The surface this nanobody covers is one broad face of strands and the loops beside them, on a bacterial DUF1579 domain-containing protein. Tryptophan and tyrosine rings make one side of it greasy, while glutamates and glutamines make another side charged and polar. The binder is a 115-residue VHH that reaches this face mostly with CDR3. Every structure, contact and ranking below was computed; nobody has tested any of it at the bench.

Target sequence (possibly one domain of a longer protein): MTTIRDLDRLTGTWTVTGGATGTVTYTWLDGGHFLVQHIDLHQNGQHVTGIEIIGHHRPFGAEQADPDVTSRFYGRDGETLDYVYDIDGDTLTIWGGHRGSPARYRADFDAEGTTLSGEWVWPGGSYRATQTRVR

Starting nanobody: EVQLVESGGGLVQAGESLRLSCAASGSLDRFMDPGWYRQPPGKQREGVAAIIIDTELEYAESVKGRFAISKANAKNTVYLQMNSLRPEDTAVYYCKVRQVRVSYWGQGTQVTVSS

The predicted pose of the binder on its target:
């Protein structure tokens, strides 16, 4: 069972190469319940910027937070996109929309935790995206 | 790189039908969530219909039962069949496709529905 604490491995700044290029930075929101990913990427000639807030949802009135680690991306053009995060050993999976989605990123950490080598896939397409820790 | 060209717009009377087409310059199946969006006069662009990556059709509540989205991969074309048109459907209609966080938009086609 993945918890938000398992994503601490992502904290810091990563250079992204492959089908998208640029930088992503993960920082903890004060309180330790959410990671914030700052996205500054280029893909197919487009500049993609925004933030993504990752954690366990706890709606008003819920006794406990959702056990899934989920997120919402907020982009420069006003689009919002939802994801589910999973870590199993050294494998990070990010499902588009819901767990088990055919649209997903899957990447493996190297032994040092400094490189995530992976790929986005969806029906009809894919691209590789490798993340390399800067700091 | 992809170009999207919408066609099929025009002026029609309330209650009539139109079919919009969106021709993609490359293979349509390289993209996720092909869909139709519209911008009514003086309002923000809003979603109308989309084909979600696990083959689910999504519609705005205001068009359910009247509009139908489809695609023909062999023709690299997305369609919007619009039946029982109303004056409030008047808008510029845009086609959009997506690769993860990147969206590609067409230039738009005007639909005007007179009472």

Numbering runs sequentially along each chain, not by an antibody scheme. In the starting model, binder V100 sat against target W120 and Y127, and binder M32 covered target W122. Binder K96 and R98 formed salt bridges with target E79, and binder R101 formed one with target E52 while lying against V48 and F73. Binder V102, S103 and Y104 faced the polar stretch around target Q43, N44 and Q46. In CDR2, binder I53 touched target A103. Each variant below carries one mutation and is compared with the reference, meaning the best design up to that point.

## Trial 1: V100M

V100M swapped one hydrophobic CDR3 side chain for a longer one, and the modelled interface stayed about the same. V100 had packed against target W120 and Y127; M100 kept both and added W122. The extra contact brought no predicted gain, perhaps because valine already met the need for a greasy group here. The starting design remained the reference.

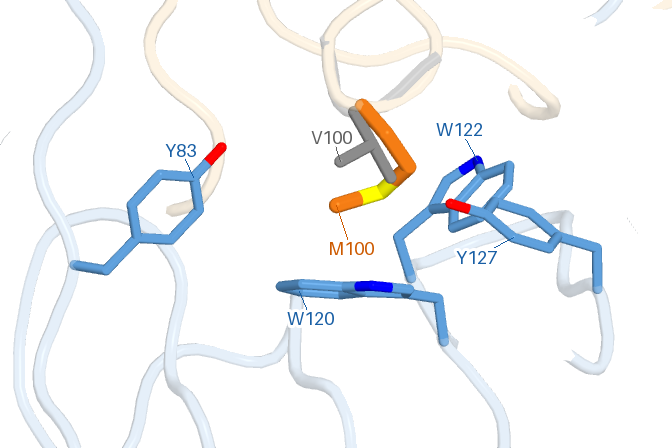
V100M in CDR3, old side chain gray and new one orange, with target residues Y83, W120, W122 and Y127 in blue. Only one of the repeated predictions is pictured each time, with dashes for its possible hydrogen bonds; only those that persist from model to model count as bonds in the text.

## Trial 2: D29S

D29S replaced a charged CDR1 residue with a small neutral one, and the change was favored by the calculation. D29 had only grazed target W122, P123, G124 and G125, and S29 made even lighter contact, with P123 and G124 alone. None of those neighbors offers a positive charge to pair with an aspartate, so losing the negative charge may have helped. S29 was carried forward in the new reference.

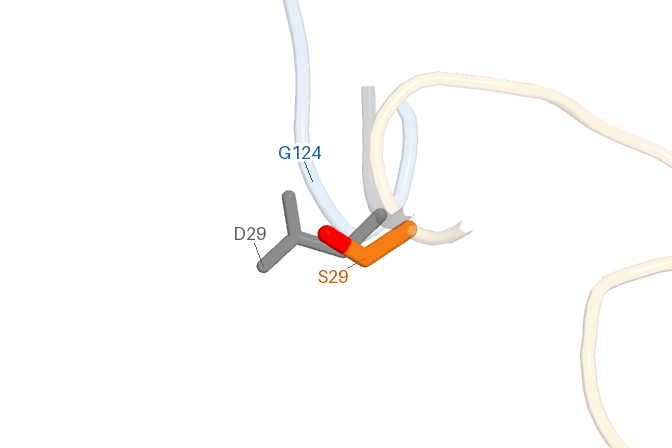
D29S in CDR1, with target residue G124 drawn.

## Trial 3: R98Y

R98Y put an aromatic ring where CDR3 had a positive charge, and the variant was computed to be far less favorable than the reference. R98 had formed a salt bridge with target E79 and packed against L81. With Y98 the model no longer settled on a binding pose it could trust, so there are no new contacts to read. Tyrosine cannot supply the positive charge that paired with E79, which probably contributed. The reference kept R98.

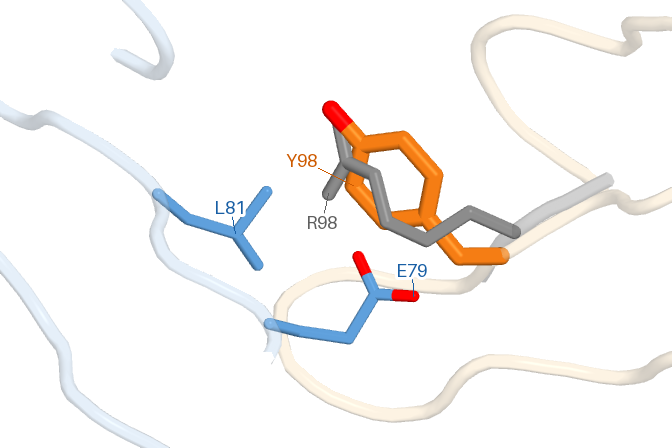
R98Y in CDR3, with target residues E79 and L81 drawn.

## Trial 4: S103Y

S103Y exchanged a small CDR3 side chain for a large aromatic one, and by the model the variant was far less likely to bind. S103 had hydrogen-bonded to target Q46 through its backbone and to target E79. Y103 left the prediction without a dependable pose. The likeliest reading is that the ring was too bulky for this spot, though a lost pose cannot show where it clashed. S103 stayed.

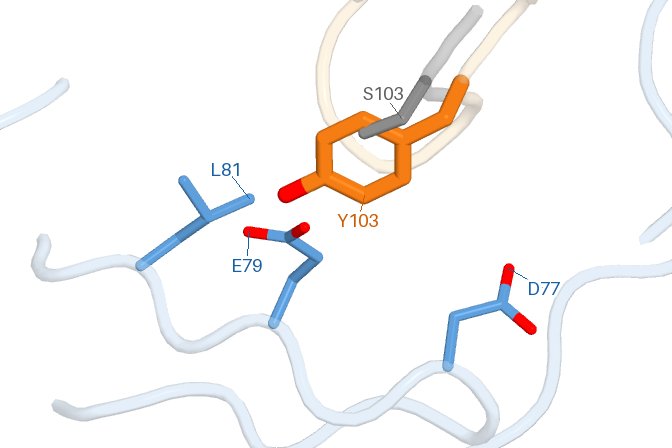
S103Y in CDR3, with target residues D77, E79 and L81 drawn.

## Trial 5: R98M

R98M returned to position 98 with a flexible, uncharged side chain, and the modelled interface deteriorated. M98 still packed against target E79 and L81, but the salt bridge to E79 was gone. Elsewhere, binder Y104 gained packing on target N44, and binder S103 lost its backbone hydrogen bond to Q46. Like tyrosine, methionine lacks a positive charge, and this time the pose survived to show the greasy contact remaining without the charge pair. R98 was retained.

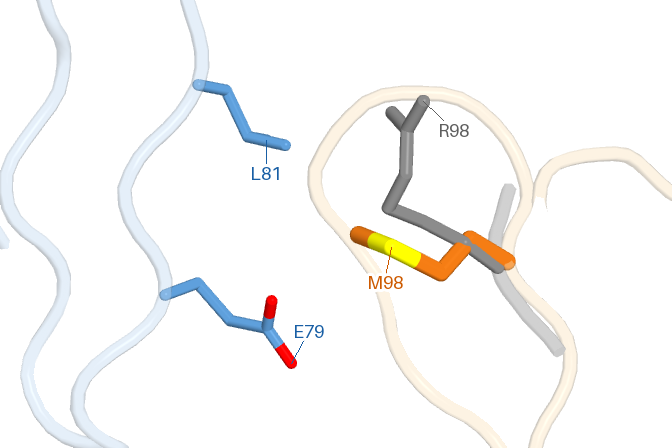
R98M in CDR3, with target residues E79 and L81 drawn.

## Trial 6: R101Y

R101Y replaced another CDR3 arginine with tyrosine, and the calculation disfavored it. R101 had packed against target I39, V48 and F73 while forming a salt bridge with E52. Y101 kept all three packing contacts and added L41, but lost the salt bridge. The neutral ring could not replace the charge pairing, and that is a plausible reason for the decline. The reference was unchanged.

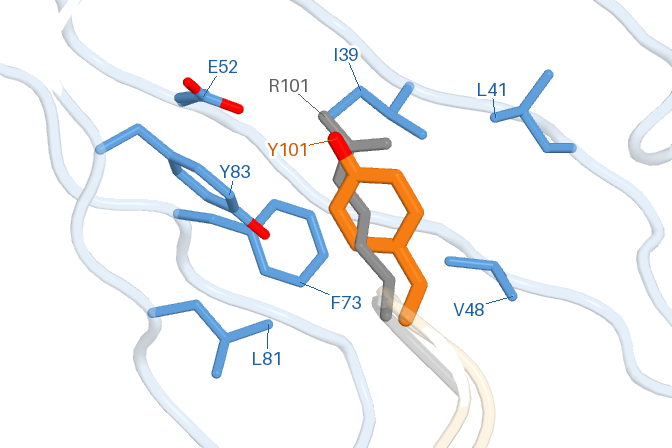
R101Y in CDR3, with target residues I39, L41, V48, E52, F73, L81 and Y83 drawn.

## Trial 7: S29W

S29W placed a large aromatic residue at the CDR1 position that now held serine, and the variant was less likely to bind, by the model. S29 had lightly touched target P123 and G124; W29 held no lasting contact with the target at all. Neighboring binder R30 did pick up packing on G124, without making up the difference. The big side chain probably did not fit usefully at this edge. S29 stayed in the reference.

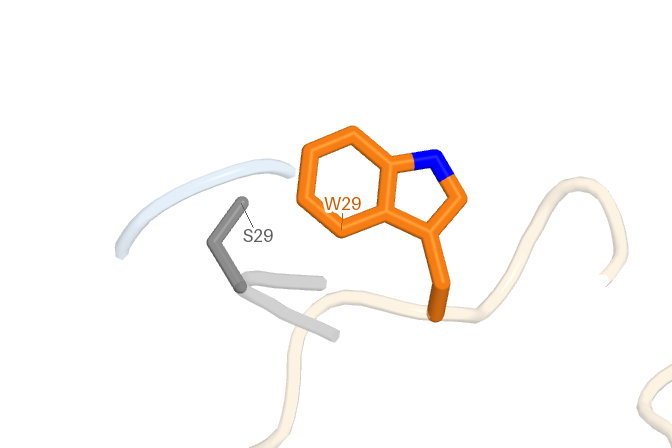
S29W in CDR1, with the old binder laid onto the new pose; no target residue is close enough to be drawn.

## Trial 8: R30Y

R30Y changed the next CDR1 residue from arginine to tyrosine, and it was computed to be far more unfavorable than the reference. R30 had hydrogen-bonded to target W122 through its backbone, and with Y30 no trustworthy pose emerged. Since every residue has a backbone, the listed contact does not explain why this side chain mattered so much. R30 was kept.

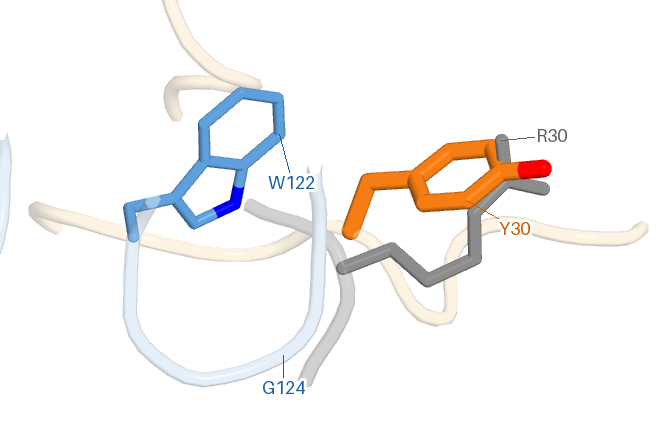
R30Y in CDR1, with the variant laid onto the earlier design's pose and target residues W122 and G124 drawn.

## Trial 9: M32V

M32V shortened a hydrophobic CDR1 side chain, and the modelled interface deteriorated severely. M32 had packed against target W122; once V32 took its place, the model lost its grip on how the two proteins fit together. Valine is greasy too, so hydrophobicity alone was evidently not enough, and the shorter reach may have left W122 poorly covered. The reference held on to M32.

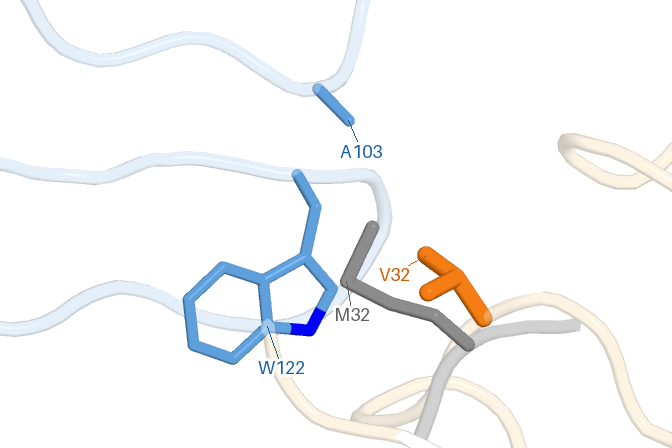
M32V in CDR1, with target residues A103 and W122 drawn.

## Trial 10: V102I

V102I added a little hydrophobic bulk near the end of CDR3, and the computed ranking hardly moved. V102 had packed against target Q43 and Q46, and I102 touched both plus N44. These neighbors are all polar, so more greasy surface probably had little to offer them. V102 remained in the reference.

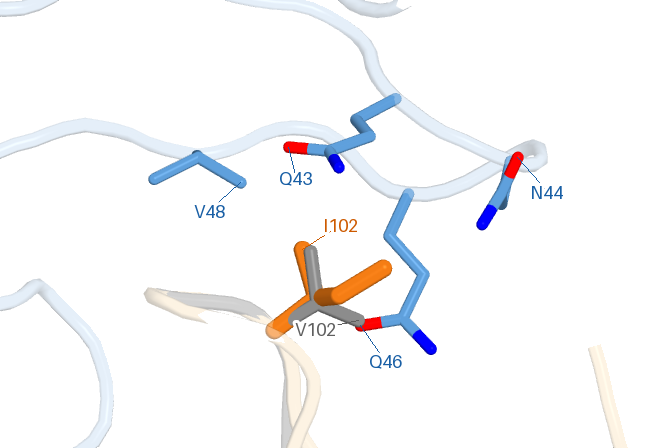
V102I in CDR3, with target residues Q43, N44, Q46 and V48 drawn.

## Trial 11: S103N

S103N swapped one small polar CDR3 side chain for a slightly larger one, and the calculation placed the variant level with the reference. N103 kept the backbone hydrogen bond to target Q46 and the bond to E79, and gained one to D77. Meanwhile, binder V100 lost its packing on W122. The gain and the loss may have offset each other. S103 carried on.

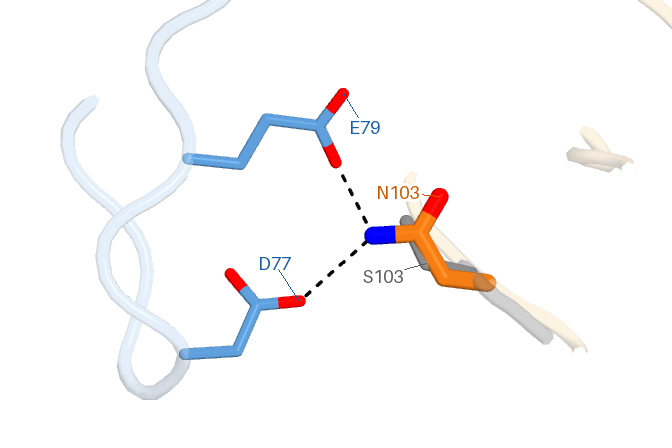
S103N in CDR3, with target residues D77 and E79 drawn.

## Trial 12: V102A

V102A trimmed the same position that isoleucine had enlarged, and the modelled interface improved. A102 touched only target Q43, where V102 had packed against both Q43 and Q46. Around it, binder Q99 gained a backbone hydrogen bond to Q43, while the side chain of binder Y104 gained one to the backbone of Q43 and packed on N44. Binder V100 lost its contact with W122. A smaller residue may have given its neighbors room to meet this polar patch. A102 joined S29 in the new reference.

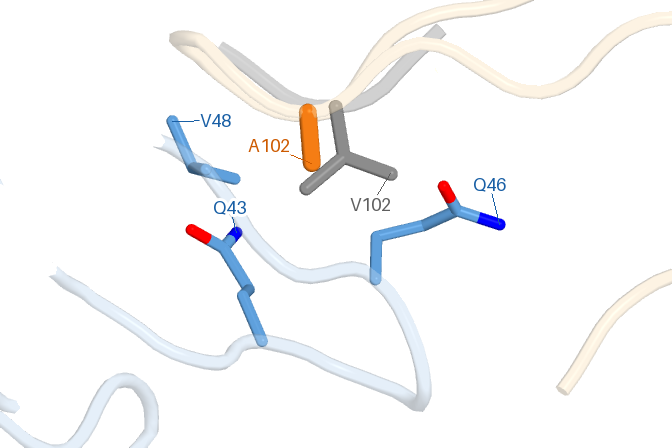
V102A in CDR3, with target residues Q43, Q46 and V48 drawn.

## Trial 13: S103H

S103H introduced a ring at position 103 again, a smaller one than tyrosine's, and it was disfavored by the calculation. In the current reference S103 made only light contact with target Q46, D77 and E79. H103 appeared to do more, with a backbone hydrogen bond to Q46 and both a hydrogen bond and packing on E79, and binder Q99 gained packing on Y127. The added contacts do not explain the decline, although the extra bulk may have carried a cost. S103 was kept.

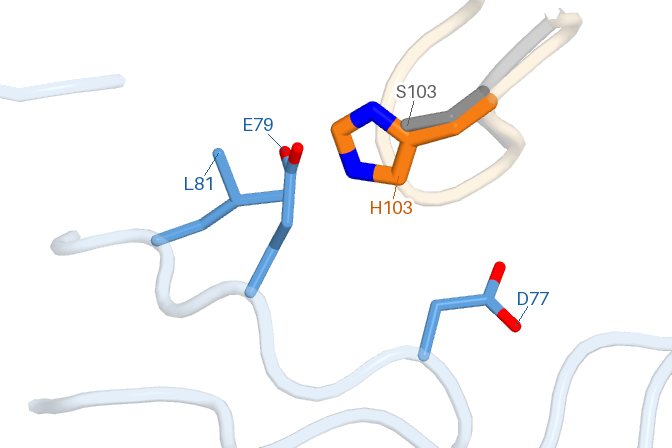
S103H in CDR3, with target residues D77, E79 and L81 drawn.

## Trial 14: V100A

V100A cut back the CDR3 side chain facing the aromatic patch, and the variant was computed to be less favorable. A100 still packed against target W120 and Y127, the same pair V100 had touched. The list of partners therefore did not change, but alanine has less greasy surface to offer them, which could account for the drop. V100 stayed.

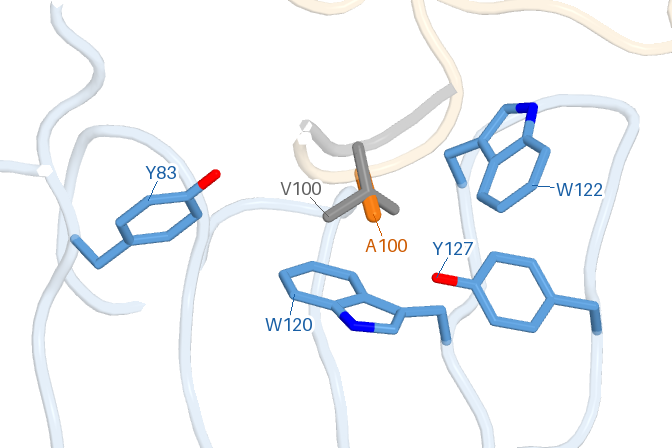
V100A in CDR3, with target residues Y83, W120, W122 and Y127 drawn.

## Trial 15: S103G

S103G removed the side chain at position 103 altogether, and the modelled interface came out about even with the reference. G103 only grazed target Q46, losing the light contacts with D77 and E79. Elsewhere, binder R30 gained packing on G125, V100 on W122 and A102 on Q46. The serine side chain was apparently dispensable in this background, by the model. The reference did not change.

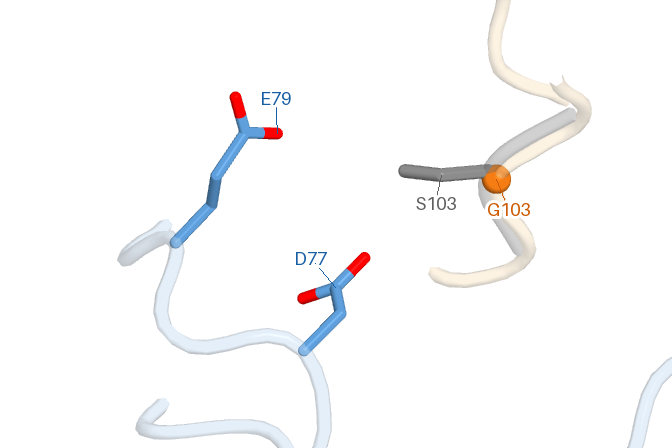
S103G in CDR3, with target residues D77 and E79 drawn.

## Trial 16: I52N

I52N turned a hydrophobic CDR2 residue into a polar one, and the variant was more likely to bind, by the model. Neither I52 nor N52 held a lasting contact with the target. The differences appeared nearby: binder I53 packed against target A103, binder D54 hydrogen-bonded to H98, and binder V100 regained W122. Any benefit was therefore indirect, and the contacts do not show how N52 brought it about. N52 joined S29 and A102 in the reference.

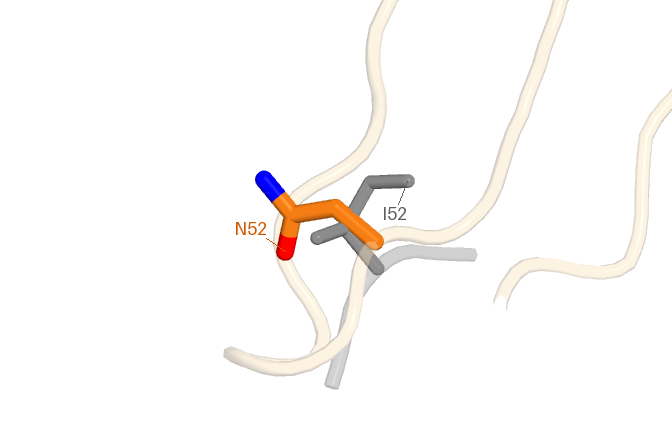
I52N in CDR2; no target residue is close enough to be drawn.

## Trial 17: T55D

T55D added a negative charge to CDR2, and the prediction was practically unmoved. Neither T55 nor D55 made a lasting contact with the target, which fits the flat result. The reference kept T55.

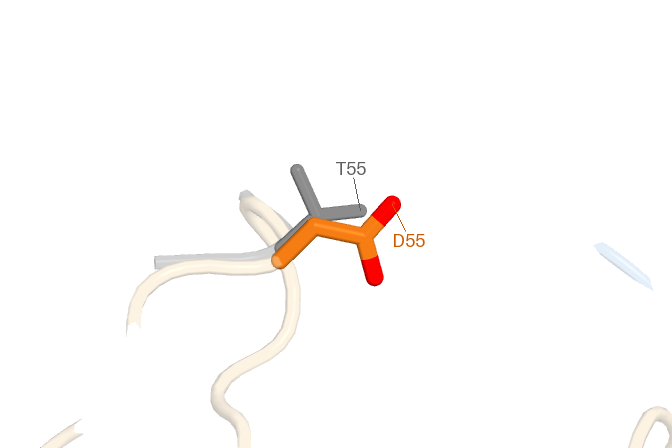
T55D in CDR2; no target residue is close enough to be drawn.

## The design that came out on top

The best design overall was the starting nanobody with D29S, V102A and I52N, and the model ranked it far above the start.

Final nanobody: EVQLVESGGGLVQAGESLRLSCAASGSLSRFMDPGWYRQPPGKQREGVAAINIDTELEYAESVKGRFAISKANAKNTVYLQMNSLRPEDTAVYYCKVRQVRASYWGQGTQVTVSS

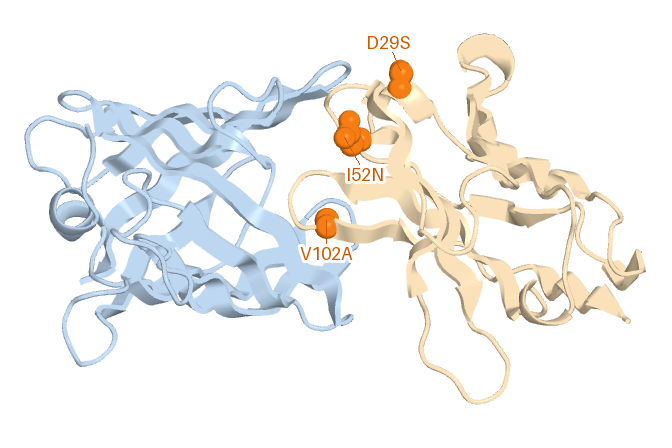
The whole final complex, target in pale blue and binder in pale orange, with the side chains that differ from the start as orange spheres.

## What this target wants from a binder

The predictions favor a CDR3 that brings positive charge to the target's glutamates. R98 faced E79 and L81, and both uncharged replacements ranked lower, tyrosine much more so than methionine. R101 faced E52 amid hydrophobic neighbors, and its one tested replacement, tyrosine, also fell. K96 paired with E79 as well but was never varied.

Against the aromatic patch of W120, W122 and Y127, the model favored a hydrophobic side chain of reasonable size at position 100: valine and methionine were equivalent, and alanine was worse. M32 covered W122 from CDR1, and valine was a poor substitute. R30 also looked important, for reasons the contacts leave open.

Small residues suited the spots beside these anchors. At position 29, serine was predicted to beat both aspartate and tryptophan. At 102, alanine beat valine, and isoleucine added nothing. At 103, serine, asparagine and glycine were about equal, while histidine and tyrosine ranked lower, so rings are best avoided there.

In CDR2, N52 was favored without touching the target, while T55D was neutral. In the final model, D54 met H98 and I53 lay against P102, A103 and P123, but neither residue was mutated, so their importance remains a guess.